The target is an archaeal ribbon-helix-helix protein CopG domain-containing protein.

Target sequence: MYVHYMYKMEDRTTIQISEKLRRELRVLASKRDCSYQQLIEEMVSVFKELEPGRSIVTIPKRLADKLRVMLKDTEFQSISEWLTFVVRLLLYEEFSGDIKTKDLKRVKQKLMALGYLK

Starting minibinder: GDDEDKEELAEELEELLEELVQTADDLEDAVDRFLELRDDPDADEEEKKDAFVQVYLLAAQYLIVYAQIDNVIAELAQ

This is the structural model for those sequences.
């Protein structure tokens, strides 16, 4: 017990990183107006939520906010869930990355058949 | 050679990043258009459906460009 209380101080250590990486971390911390400790905690928190076989996709915040408004009246619980469905839809349609008139019709019919469009 | 391949990948990356920004802007506009039609009691129902579908298509395009960027970054790291 005595040793536990004496060493219950903040558990901190040092790590050695390249000067290039240190400069990059400094820039990031400055942009977010946070400490290195806070930045690293946020980064670790994000990676703790990643399951094996998942990846990160980023979208602009203003777009994300508008997507949430759109999805509020749907059965999708999050943007992540919705984008996962979009990926599955894309795989079934062999989408080429360019939007064409035929793609609009096919996707419309698929969404109607699946009940996502009334 | 190898230096030329890396330079070509870097150029492709720049083009894809520009495309990603453009697709994000187009997707934002498509969401705005859909929300406008949703809130308009006089809007044509087929137009609403087409706007909704357009959001899905642009989201798919965004994800494709995003995956292409990931692939180019992975190749550059080799």

All structures and binding changes here are computed predictions, not measurements.

In the starting design, the first parent, F52 rests on target L117, while Y66 contacts target V57 and hydrogen-bonds to T58. What does F52Q/Y66I do?

Prediction: Computed binding hardly changes, and the parent stays. Q52 still meets target L117, but I66 only grazes V57 and T58, suggesting that the tyrosine's hydrogen bonds are dispensable.

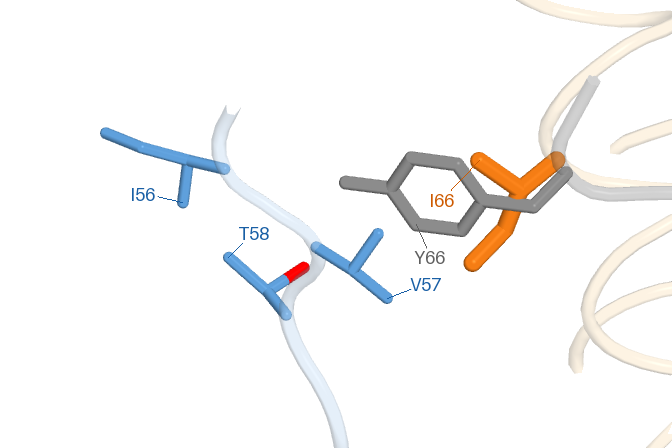
Y66I is shown with the old side chain gray, the new one orange, and target I56, V57 and T58 blue. Here and below, any dashes link polar atoms that lie close in one sampled model; the description keeps to bonds found in a majority of the models.

In the binder's first helix, L27 touches target L63, and E28 forms salt bridges with target R62 and K66. How does L27Y/E28D fare?

Prediction: It is expected to be a weaker binder. D28 keeps both bridges. Y27 adds target L67 and hydrogen-bonds to W82, which loses contact with binder Y56. Either that rearrangement or aspartate's shorter reach could be responsible.

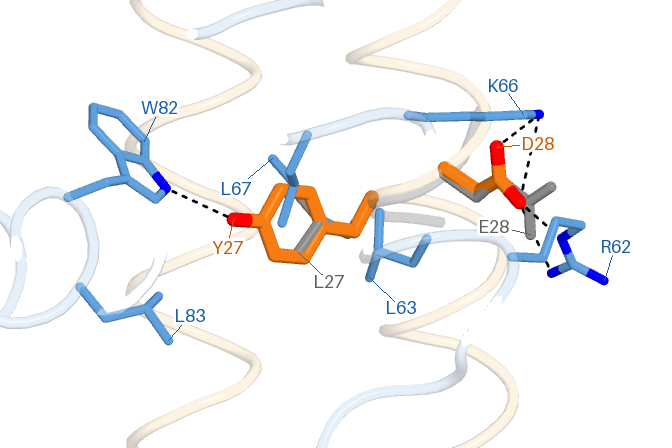
L27Y/E28D appears beside target R62, L63, K66, L67 and W82.

Binder L27 lies against target L63, and I64, in the second helix, against target L90, F95 and G97. What follows from L27R/I64F?

Prediction: Computed binding drops sharply, and the mutant cannot be placed reliably. A charge in a nonpolar patch or an oversized ring might explain this.

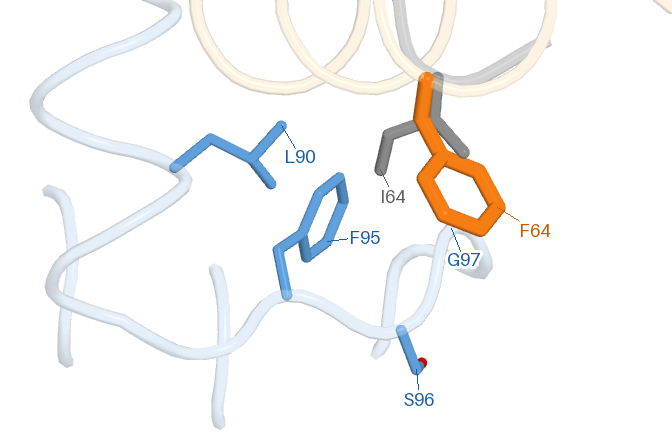
I64F is overlaid on the parent's pose near target L90, F95 and G97.

Binder K49 contacts target K108 and L117 and hydrogen-bonds to the K118 backbone. Binder Y62 contacts target I59 and hydrogen-bonds to the T58 backbone. What about K49Y/Y62M?

Prediction: The calculation strongly disfavors it. Y49 finds no lasting contact, and M62 keeps only target I59. Loosening two widely separated attachments probably accounts for the loss.

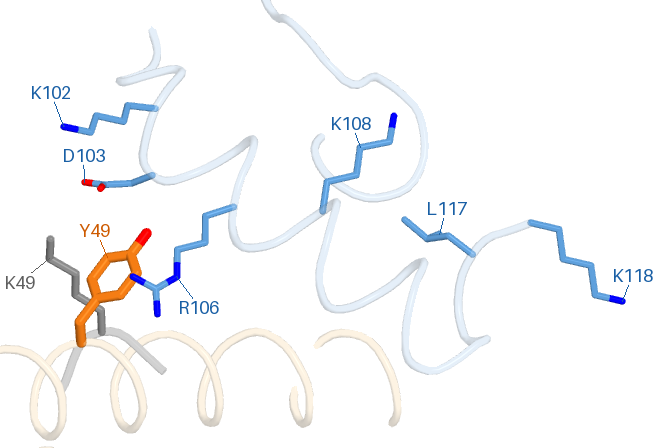
K49Y is drawn with target K108, L117 and K118.

Binder E28 pairs with target R62 and K66, and binder D50 with target K108. Does E28D/D50E, which preserves both charges, matter?

Prediction: This mutant is predicted to bind worse. D28 holds its bridges but packs less against target R62, while E50 loses K108 and merely brushes L104. Side-chain length seems to matter alongside charge.

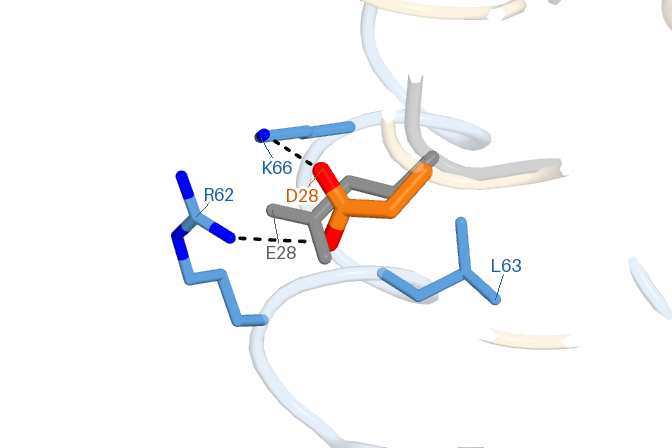
E28D faces target R62, L63 and K66.

Binder V55 touches target M70 and W82. Its neighbor Y56 hydrogen-bonds to target W82 and also lies against F85, V86 and L111. What happens with V55M/Y56A?

Prediction: Computed binding goes down. M55 keeps the same partners, but A56 meets only target L90 and the binder shifts, perhaps to accommodate the longer methionine or fill the ring's vacated space.

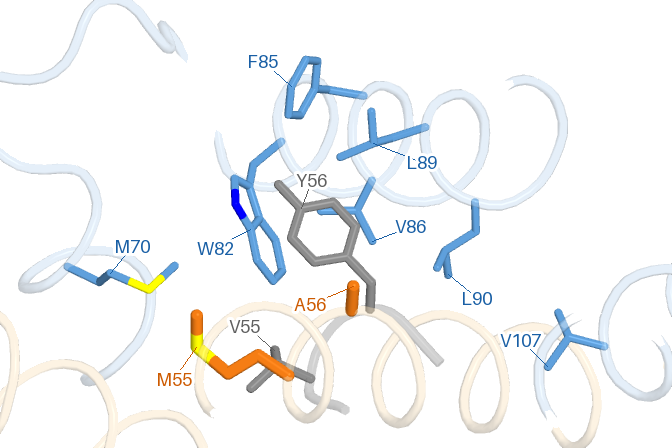
V55M/Y56A is shown among target M70, W82, V86 and L90.

Binder K49 reaches target K108, L117 and the K118 backbone, whereas F52 touches only L117. How does K49Q/F52Y compare?

Prediction: It is predicted to bind better and becomes the parent. Q49 preserves the lysine's contacts, and Y52 adds target M70. Removing a positive charge beside target K108 may help, as may the added packing, but neither mutation is tested alone.

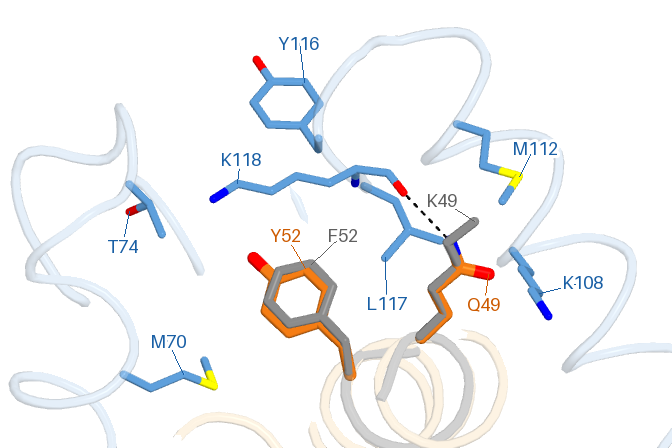
K49Q/F52Y appears with target M70, K108, L117 and K118.

Binder F34 leans on target M70, and A59 sits against target W82 and V86. What is the effect of F34N/A59W?

Prediction: The pair is predicted to be very harmful. N34 retains target M70, and W59 adds I59 and L83, but binder A24, Y52 and L63 each lose a contact. The bulky tryptophan may wedge the surfaces apart.

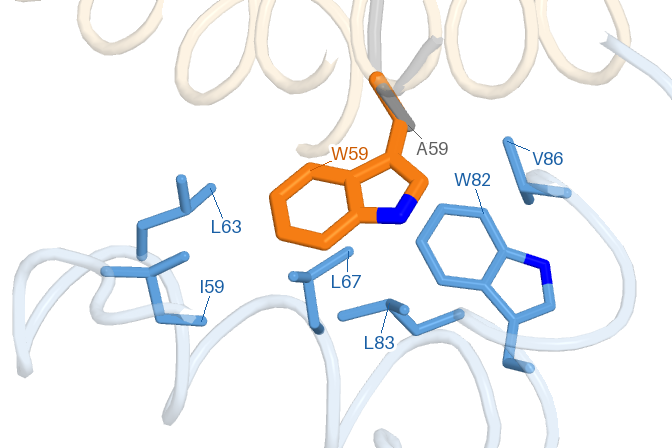
A59W is drawn among target I59, W82, L83 and V86.

Binder Q49 touches target K108 and L117 and bonds to the K118 backbone, while Y52 spans target M70 and L117. Where does Q49M/Y52F lead?

Prediction: A weaker binder is expected. M49 packs similarly but loses the hydrogen bond, F52 trades target M70 for L111, and binder E46 loses its salt bridge. One or both of the removed polar groups probably help seat this region.

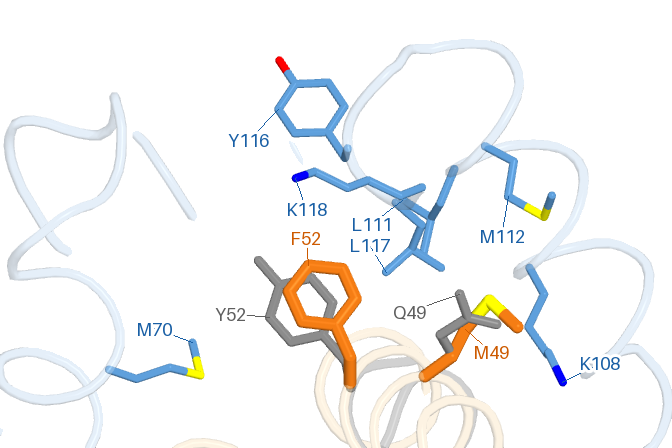
Q49M/Y52F lies near target M70, K108, L111, L117 and K118.

Binder Y56 and A59 both contact target W82 and V86, with Y56 hydrogen-bonding to W82. What does Y56F/A59P bring?

Prediction: Computed binding falls steeply. F56 loses that bond and target V86 but gains F76, while P59 keeps alanine's partners. Proline lacks the backbone NH that a helix needs, making it the likelier cause.

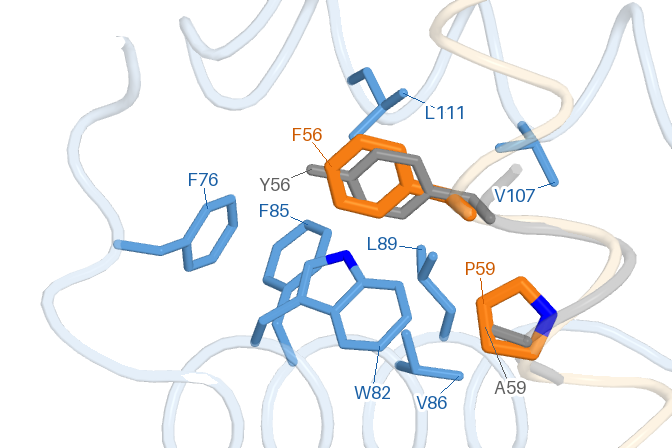
Y56F/A59P is shown against target F76, W82, F85 and V86.

Binder Y56 and Y66 pack against and hydrogen-bond to target W82 and T58, respectively. How does Y56Q/Y66H perform?

Prediction: It is disfavored by the calculation. H66 preserves the bonds to target T58, but Q56 touches only V86, and binder Q49 loses its backbone bond. A polar amide may suit the nonpolar surroundings of position 56 poorly.

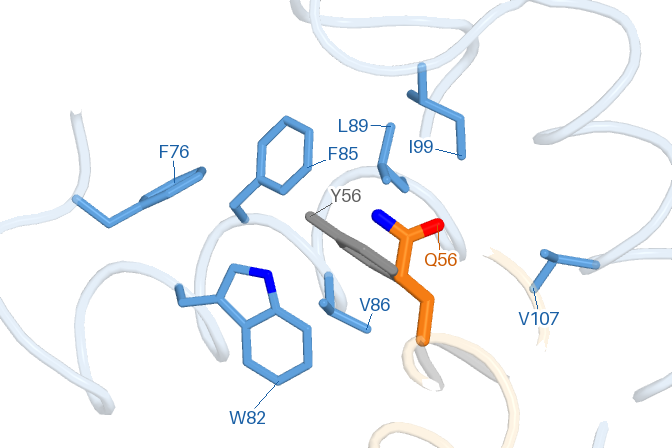
Y56Q appears among target W82, F85 and V86.

Binder V53 contacts target L104, V107 and K108, and binder L57 contacts target I99, D103, L104 and V107. What comes of V53P/L57V?

Prediction: The mutations are predicted to be harmless, and the parent stays. P53 exchanges target L104 for L111 and L117, while V57 loses only D103. New packing may offset proline's usual cost in a helix.

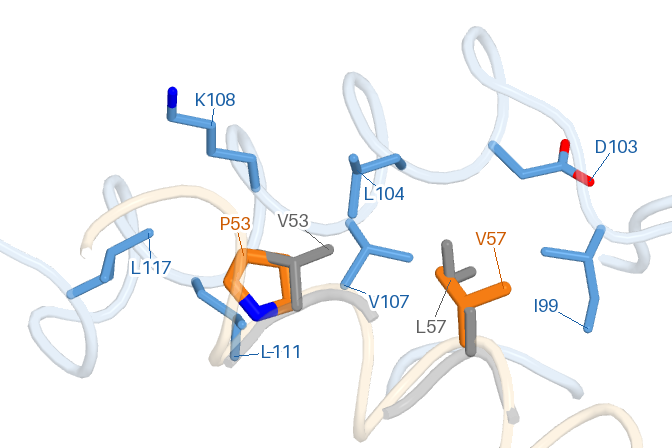
V53P/L57V is drawn with target I99, L104, V107, L111 and L117.

Binder E46 forms a salt bridge with target K108, and L58 rests on target I99. Does E46Q/L58Y make a difference?

Prediction: Computed binding stays about level, so the parent is kept. Q46 hydrogen-bonds to target K108, and Y58 still touches I99. A neutral partner apparently suffices for that lysine.

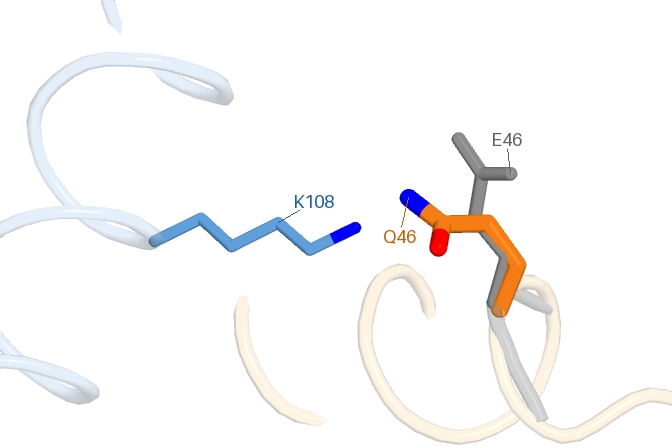
E46Q is shown beside target K108.

Binder A59 adjoins target W82 and V86, and binder L63 fits against target V57, L83 and V86. What about A59P/L63Q?

Prediction: It is predicted to bind far worse, and no dependable complex emerges. Proline may distort the helix, and glutamine may be costly to bury in this hydrophobic patch.

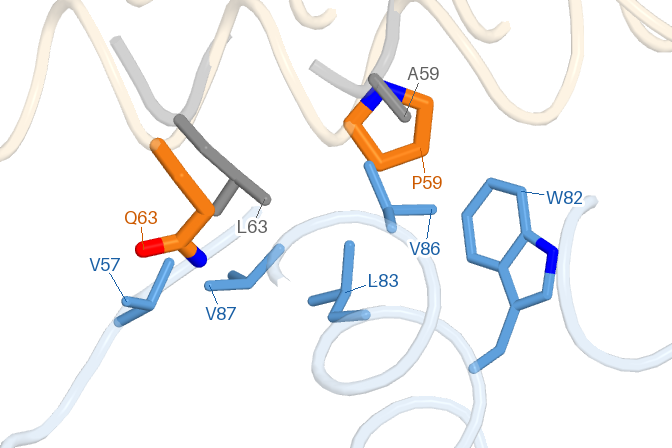
A59P/L63Q is overlaid on the parent's pose near target V57, W82, L83 and V86.

Binder Y56 engages target W82, F85, V86 and L111, and A60 touches target L90 and F95. How does Y56V/A60G turn out?

Prediction: Computed binding goes up, and this mutant becomes the parent. V56 touches only target V86, and G60 makes scant contact. Binder Y52 now hydrogen-bonds to target W82 and reaches L111, while binder R38 bonds to the target M70 backbone. Smaller residues may let the helices settle differently, although the Y52 bond also appears in the disfavored Y56Q/Y66H, so it cannot alone explain the gain.

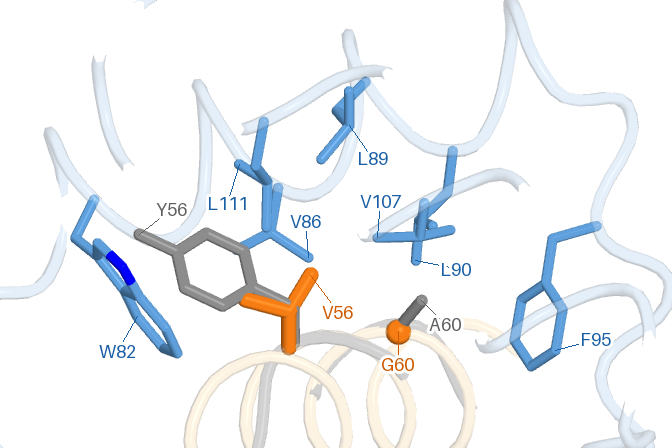
Y56V/A60G lies near target W82, V86, L90 and F95.

Binder E28 now touches target L63 and pairs with R62, while Y66 still hydrogen-bonds to target T58. What does E28V/Y66F change?

Prediction: It is expected to bind about equally well and is not carried forward. V28 contacts target R62, L63 and K66, and F66 lies against V57 and T58. Packing seems sufficient at both positions.

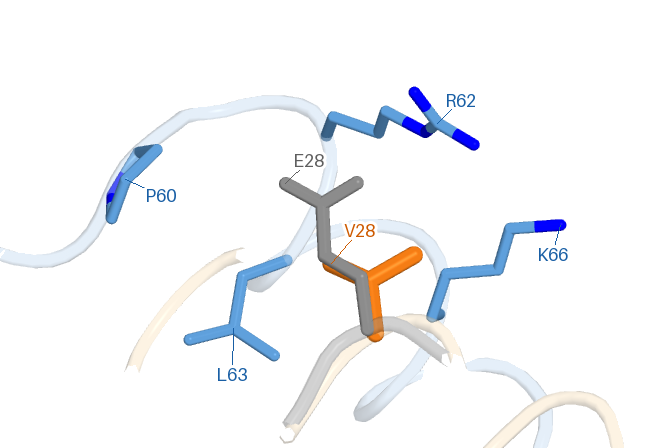
E28V is drawn with target R62, L63 and K66.

The best design carries K49Q/F52Y/Y56V/A60G and is predicted to bind far better than the starting minibinder.

Final sequence: GDDEDKEELAEELEELLEELVQTADDLEDAVDRFLELRDDPDADEEEKQDAYVQVVLLAGQYLIVYAQIDNVIAELAQ

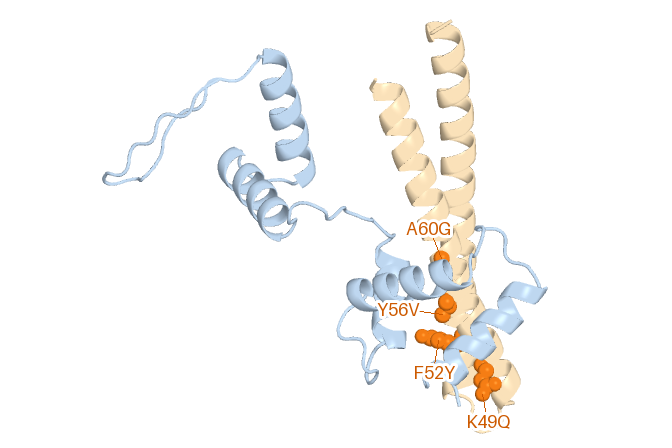
The final complex shows the target in pale blue and the binder in pale orange, with mutated side chains as orange spheres.

Against this target, the predictions favor a largely hydrophobic face on two helices. Binder L27, F34 and L35 cover target L63, V69 and M70. Binder V53, V55, L57, A59, L63 and I64 supply nonpolar side chains for the surface around target W82, L83, F95 and L104. Two pairs are favored: a neutral polar Q49 with Y52, whose hydroxyl can reach target W82, and a compact V56 with G60. Binder Y62 bonds to the target backbone, whereas the charges at binder 28 and 46 and the hydroxyl at 66 appear optional.

The calculation disfavors mutants with tyrosine or arginine at binder 27, aspartate at 28, tyrosine or methionine at 49, alanine or glutamine at 56, and especially tryptophan or proline at 59. Because every mutation comes paired with another, these individual preferences remain inferences.